# Reading a nanobody interface on an archaeal 4VR protein

A loop glutamine sits in the middle of this site, between a strand of the target and a short run of polar residues. The target is a 4-vinyl reductase (4VR) domain-containing protein from Archaea, and the binder is a nanobody. Every structure and effect here is predicted, and none rests on binding measurements.

Target sequence: MKFVKLSQSEFEEIRKLYEGVMSQACYGLFFREGMILGEEMGKIAAQEPEKYFEICANLLRARGWVDNIVFQETTAVAEGSIEIGAQADGATCHRLRGIVRRIYELQTHRRLHCEEIECVSKGDRHCVFKLEQVRGE

Starting nanobody: QVQLQESGGGLVQAGGSLRLSCAASGNIDSRFTMGWYRQAPGKEREFVAGIVYDYPDYADSVKGRFTISRDNAKNTVYLQMNSLKPEDTAVYYCAASRSGSSKTYWGQGTQVTVSS

Folding the sequences together gives this model.
Amino acid sequence: MKFVKLSQSEFEEIRKLYEGVMSQACYGLFFREGMILGEEMGKIAAQEPEKYFEICANLLRARGWVDNIVFQETTAVAEGSIEIGAQADGATCHRLRGIVRRIYELQTHRRLHCEEIECVSKGDRHCVFKLEQVRGE
Amino acid sequence: QVQLQESGGGLVQAGGSLRLSCAASGNIDSRFTMGWYRQAPGKEREFVAGIVYDYPDYADSVKGRFTISRDNAKNTVYLQMNSLKPEDTAVYYCAASRSGSSKTYWGQGTQVTVSS
Repeated sequence: MKFVKLSQSEFEEIRKLYEGVMSQACYGLFFREGMILGEEMGKIAAQEPEKYFEICANLLRARGWVDNIVFQETTAVAEGSIEIGAQADGATCHRLRGIVRRIYELQTHRRLHCEEIECVSKGDRHCVFKLEQVRGE
Repeated sequence: QVQLQESGGGLVQAGGSLRLSCAASGNIDSRFTMGWYRQAPGKEREFVAGIVYDYPDYADSVKGRFTISRDNAKNTVYLQMNSLKPEDTAVYYCAASRSGSSKTYWGQGTQVTVSS
């Protein structure tokens, strides 16, 4: 299996390229990319169900998405997200938001909404993702 | 190894308040997730509230009524329970886990009984 390494600055320049071409429309694509990646990580973690979130956290850390992540019942808290940038006016961790949503959906078997309610890019201390069940009753 | 000791349970009338405490001892720091679960007779243990760093997390059934807080100097987590209902009657368990670990430490539990 082959992997490629990208620096955080390279990731930021790729984001700027897409923003320049698509404006804010690219954020939805980044989120959907994250959903794909979260599906694959969740499938790996599901092979050991009692360690599901531990394995997801280990995968995210080992692949360079975060320095650390903690999964609570309805909230995930990340340190050192590769998607943080300087001086943003909004949350920037769009791929990580998709990864986190999908990790939770595979474990809870429920359709969820995931919002990055705090982000280091806006000056917050952590990147915080809030999960809420989508009402479909 | 981590040991957890709950306190503050008891009998209270509906609409009343209780404050639960959970003191942690052993090799513990601020990166531990700490929280509360509860188990009513004949039901499965359910999540009530948790906290990591300064970020609380609540079950929908208690949001707005319960407040979790943490004193890192004392390695203690608190659950302030207001507007208590008979449905809140349960054994409340403190739980702790280190970030990135699947091991969860549990306390022995404390009984909360809410009379109508």

Residues are numbered sequentially along each chain, without an antibody numbering scheme. Each design changes the nanobody and is compared with the parent sequence, the best one up to that point.

## CDR2 at the target's loop and strands

Is D57V bad news for binding?

Prediction: Yes, very bad news. In CDR2, D57 hydrogen-bonds to the backbone of target E73, T74 and T75 and forms a salt bridge with K130. Valine can offer neither interaction, which may explain why the variant has no reliable modelled pose.

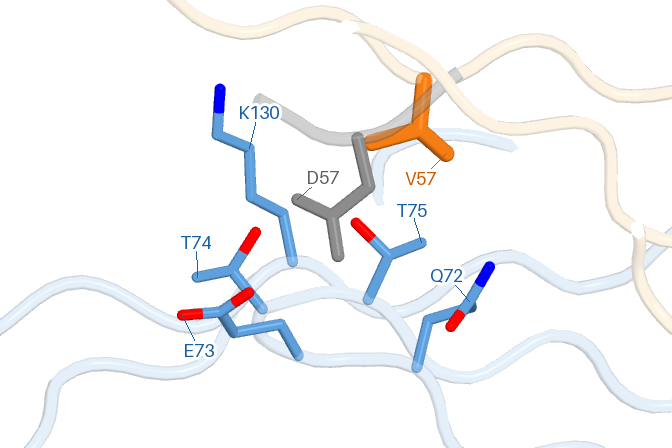
D57V near target Q72, E73, T74, T75 and K130, with the old side chain in gray, the new one in orange and target residues in blue. Each close-up shows one of several predicted models, with close polar atoms joined by dashes; a bond that most other predictions lack is treated as absent in the text.

Do V52K and D54N together compromise recognition of the target?

Prediction: Yes, severely. In the parent sequence, V52 nestles against target V70, Q72 and V77, while D54 pairs with target R125. The variant cannot be placed with confidence. A long, charged lysine may fit poorly on that partly hydrophobic patch, but the two changes cannot be judged separately.

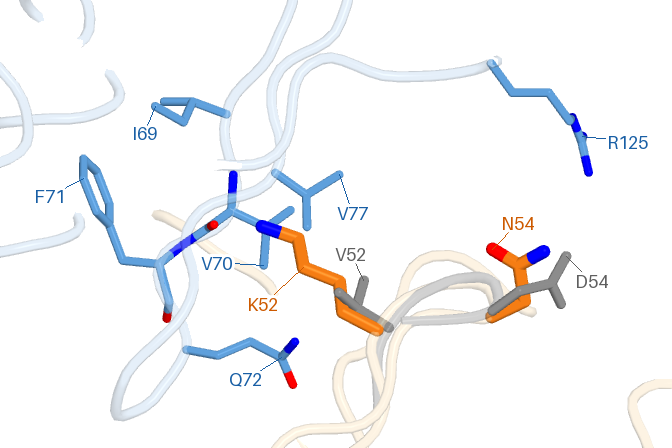
V52K and D54N laid onto the earlier pose, near target V70, Q72, V77 and R125.

## CDR1 and CDR3

Would the R31N variant bind better or worse than the parent sequence?

Prediction: Neither; about the same. R31 in CDR1 has no lasting contact here, and asparagine only grazes target N68, so little is lost or gained. The change is not kept.

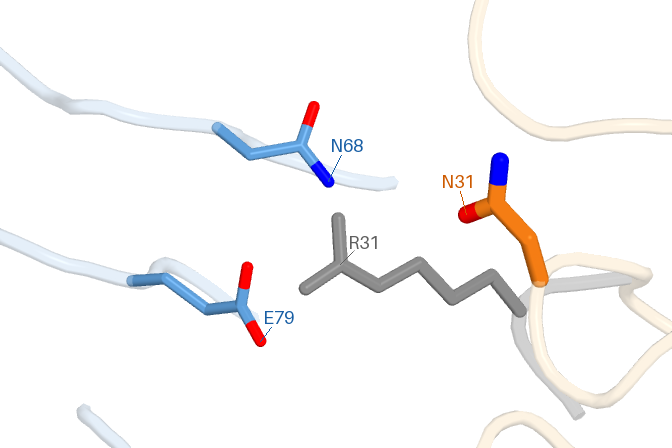
R31N near target N68 and E79.

Could G100N boost affinity?

Prediction: Yes, it likely does. The CDR3 glycine only brushes target E54 and N58. Asparagine rests against E54 and hydrogen-bonds to the backbone of target I69 and F71. These new bonds seem to outweigh the loss of those between nanobody S102 and E54. G100N joins the parent sequence.

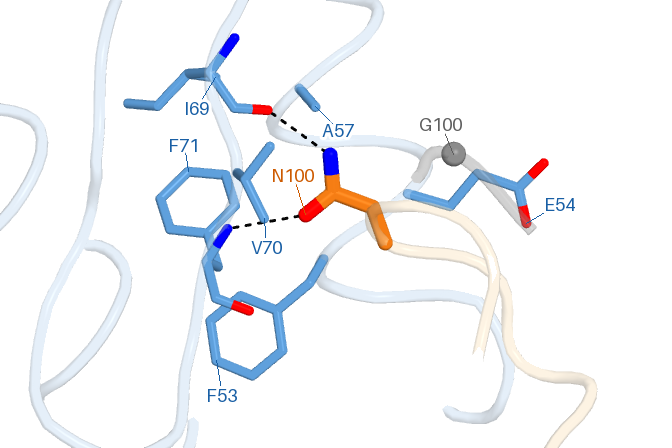
G100N, with the old binder laid onto the new pose, near target E54, I69 and F71.

Is S97R bad news for binding?

Prediction: No, it is good news. Neither serine nor arginine makes steady contact with the target from this CDR3 position, so the contacts do not explain the gain. S97R is carried forward.

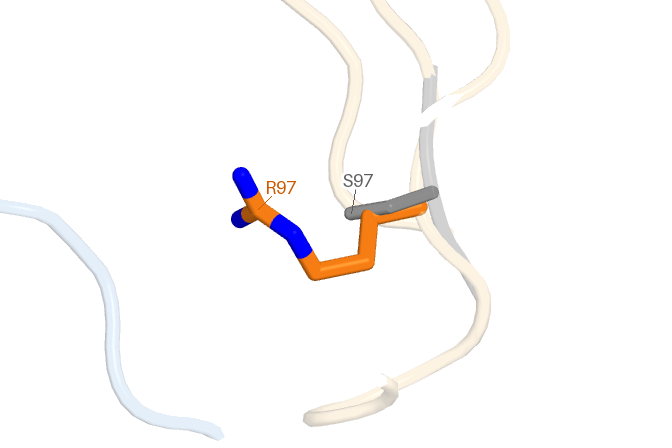
S97R, with no target residue close enough to be drawn.

Does S101V compromise recognition?

Prediction: Yes, recognition weakens. Both side chains merely skim target E54, and nanobody N100 and S102 even gain hydrogen bonds to the target's backbone. The contacts give no clear cause, though a branched valine may suit this loop less well than serine. S101 stays.

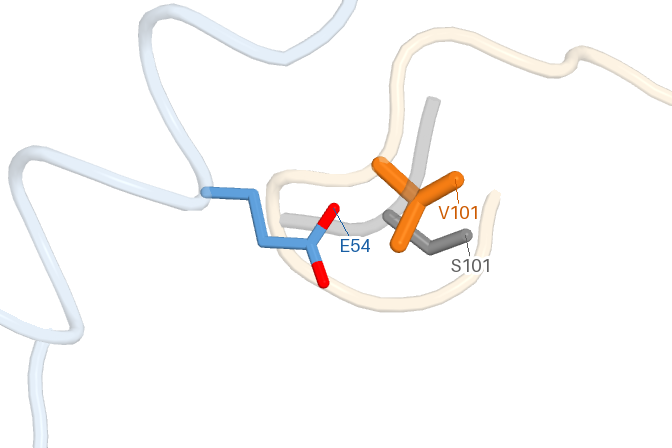
S101V beside target E54.

Would the N100F variant bind better or worse than the parent sequence?

Prediction: Much worse. N100 lies against target F53 and E54 and bonds to the backbone of I69 and F71. Phenylalanine holds no steady contact, probably because its ring is too bulky for the spot and cannot replace the amide's hydrogen bonds.

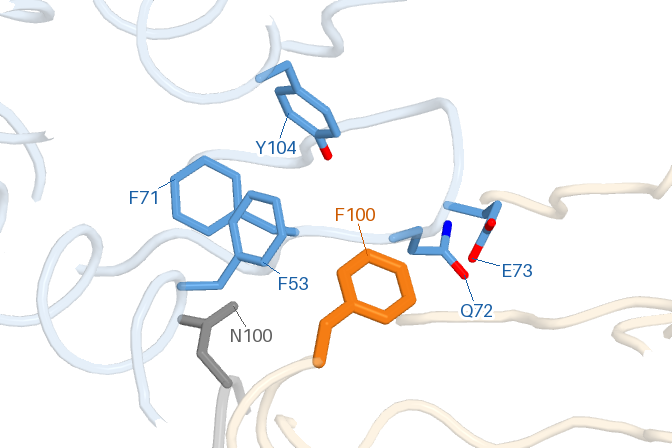
N100F, with the old binder laid onto the new pose, near target F53, F71, Q72 and E73.

Could N100G boost affinity?

Prediction: No, it likely reduces it sharply. Returning to glycine gives up the same backbone bonds and leaves only a light touch on target E54 and A57. With both a larger and a smaller residue faring badly, the polar amide appears to be what matters. N100 is retained.

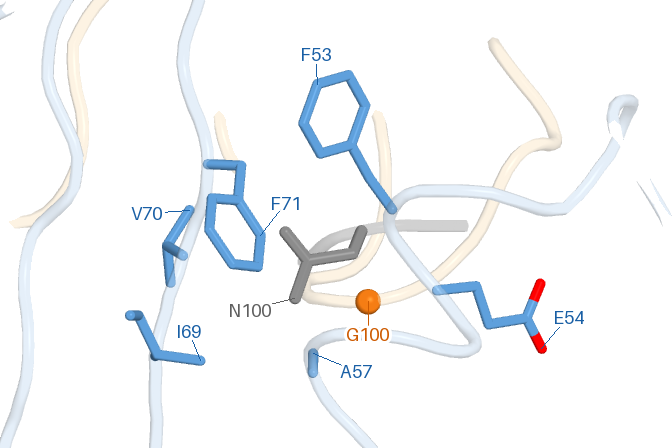
N100G near target E54, A57, I69 and F71.

## CDR2 and its CDR3 neighbour

Is D57H bad news for binding?

Prediction: Yes, the loss is large. Histidine packs against and bonds to target Q72, but lacks aspartate's hold on E73, T74 and K130. Nanobody I51 and Y55 also lose their backbone bonds to Q72. Together with the valine result, this suggests that the position needs a compact, negatively charged group, and that polarity alone is not enough.

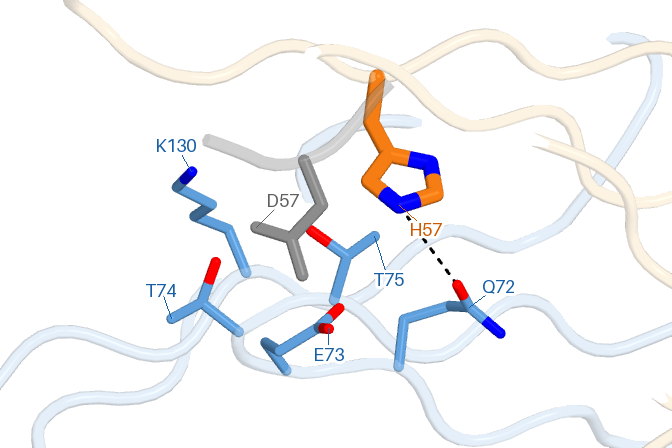
D57H near target Q72, E73, T74, T75 and K130.

Do G50R and Y55K together compromise recognition?

Prediction: Yes, severely. Arginine reaches target E73, where glycine only grazed Q72, and lysine pairs with target E118. Despite these salt bridges, the tyrosine's packing on V77 and hydrogen bond to H126 disappear. So do the backbone bonds from nanobody I51 and Y55 to Q72, and the pairing of D57 with K130. New charge pairs apparently cannot repay the disrupted fit, although either change could be responsible.

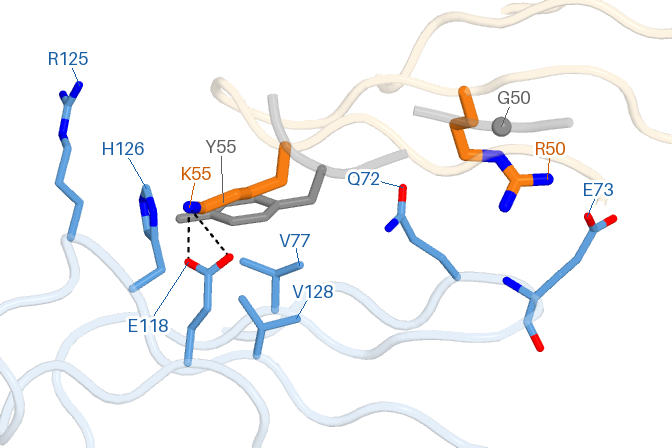
G50R and Y55K near target Q72, E73, V77, E118, H126 and V128.

Would a variant with D54R and S99F bind better or worse than the parent sequence?

Prediction: Better. Phenylalanine packs against target V70, which serine scarcely reached, and nanobody N100 shifts from target F53 and E54 toward R61 and N68. Meanwhile, D54R trades a salt bridge with target R125 for a nearby like charge, which would normally be unfavorable. This design cannot show which change brings the gain. Both enter the parent sequence.

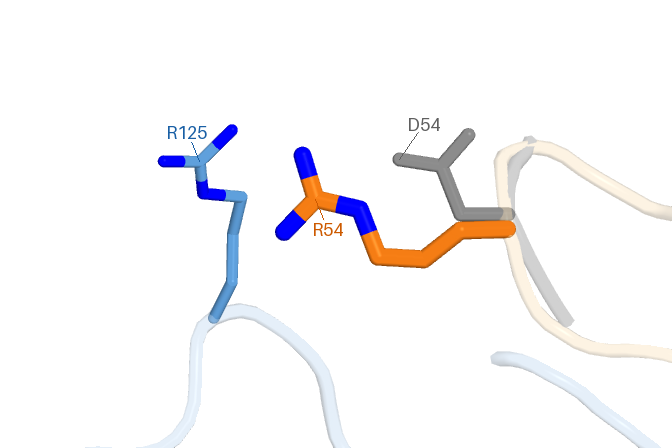
D54R beside target R125.

## Around the target's V70 and E79

Could R31N boost affinity in this parent sequence?

Prediction: No, binding likely stays level. R31 now forms a salt bridge with target E79, which asparagine gives up. Nanobody Y53 regains its packing on target V77 as other contacts shift. The bridge seems dispensable, and R31N is not adopted.

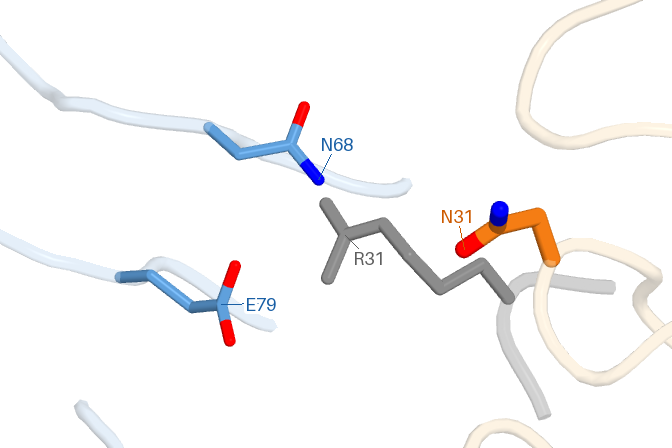
R31N near target N68 and E79.

Are Y53H and P56N together bad news for binding?

Prediction: Yes, very bad news. Y53 hydrogen-bonds to target E79 and leans on H126, whereas the shorter histidine keeps only the H126 contact. P56 lightly touches target Q72 and T75, and asparagine makes no steady contact. The lost reach to E79 could be the cause, as could the loss of a proline that stiffens CDR2.

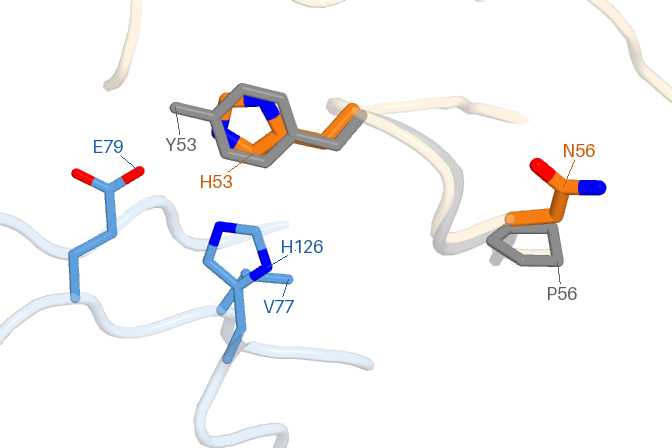
Y53H and P56N near target V77, E79 and H126.

Does S30R compromise recognition?

Prediction: No, recognition is essentially unaffected. Neither residue engages the target steadily from this CDR1 position, so the added charge has no evident partner. The parent sequence keeps S30.

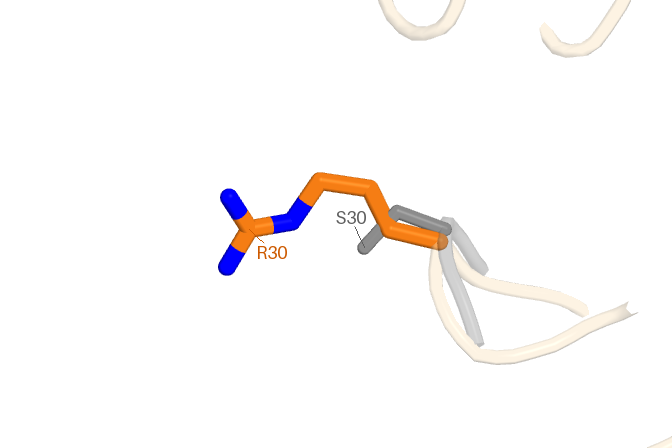
S30R, with no target residue close enough to be drawn.

Would the F99G variant bind better or worse than the parent sequence?

Prediction: Neither; about the same. Glycine loses most of the packing on target V70, while nanobody T33 settles against target Q72 and Y53 against V77. The ring therefore looks unnecessary. This hints that D54R contributed to the earlier gain, though that change is never tested alone. F99 stays.

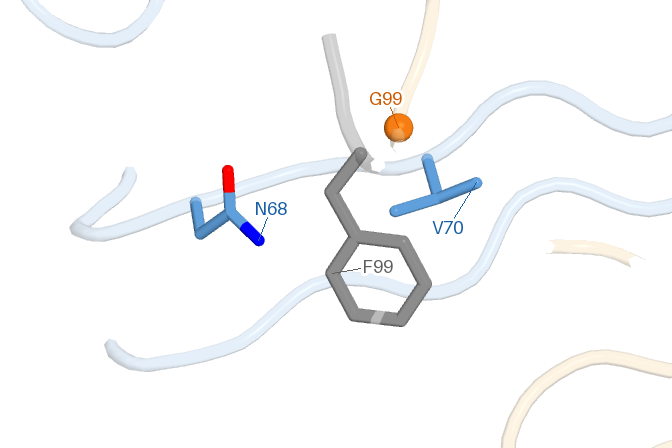
F99G near target N68 and V70.

Could S30R and R31N together boost affinity?

Prediction: No, binding likely stays level. Position 30 still makes no lasting contact, and position 31 loses its bridge to target E79. Nanobody N100 moves from target R61 and N68 back to E54 and the I69 backbone. The pair is as neutral as each change alone and is not kept.

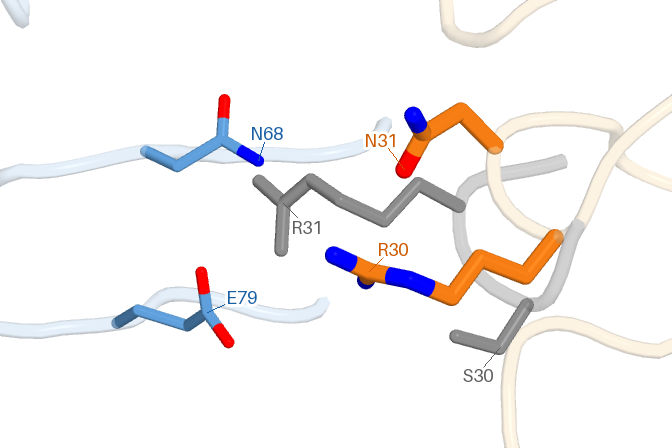
S30R and R31N near target N68 and E79.

Are R31N and F99G together bad news for binding?

Prediction: No, neither good nor bad. The salt bridge to target E79 and most of the packing on V70 go at once, while nanobody Y53 picks up target V77 and N100 again finds the I69 backbone. Both side chains appear peripheral, and the parent sequence is unchanged.

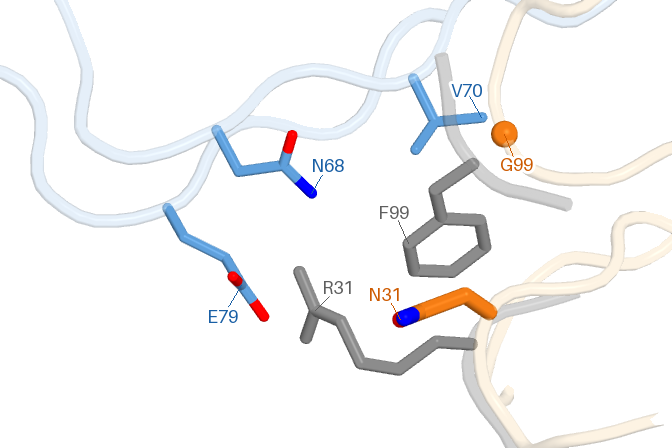
R31N and F99G near target N68, V70 and E79.

## The whole interface

The best design carries D54R, S97R, S99F and G100N. It is predicted to bind far better than the starting nanobody, and its modelled interface is confident.

Final nanobody: QVQLQESGGGLVQAGGSLRLSCAASGNIDSRFTMGWYRQAPGKEREFVAGIVYRYPDYADSVKGRFTISRDNAKNTVYLQMNSLKPEDTAVYYCAARRFNSSKTYWGQGTQVTVSS

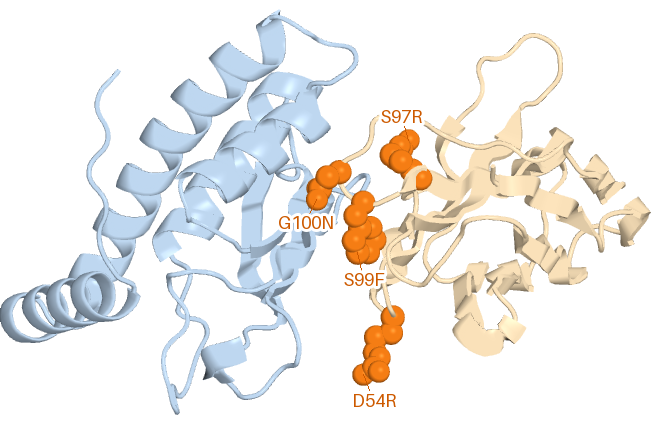
The final complex, with the target in pale blue, the binder in pale orange and side chains that differ from the start as orange spheres.

The predictions favor an interface carried by CDR2, with support from CDR3. The clearest preferences are aspartate at nanobody position 57, facing the target's E73–T75 backbone and K130, and asparagine at 100. That amide bonds to the target's I69 and F71 backbone in some models, and to R61 and N68 in the final one.

They also favor keeping the nanobody's hydrophobic V52 against target V70 and V77, Y53 within reach of E79, and Y55 across V77, H126 and V128, along with G50 and P56. This evidence is less direct, since these residues are changed only in pairs. Arginine at 97 helps the predicted binding for reasons the contacts do not reveal, and arginine at 54 is at least tolerated. Positions 30, 31 and 99 accept the alternatives tried.

The changes to avoid, by these predictions, are valine or histidine at 57, phenylalanine or glycine at 100, valine at 101, and long positive side chains that disturb CDR2's fit around target Q72, even when they create salt bridges.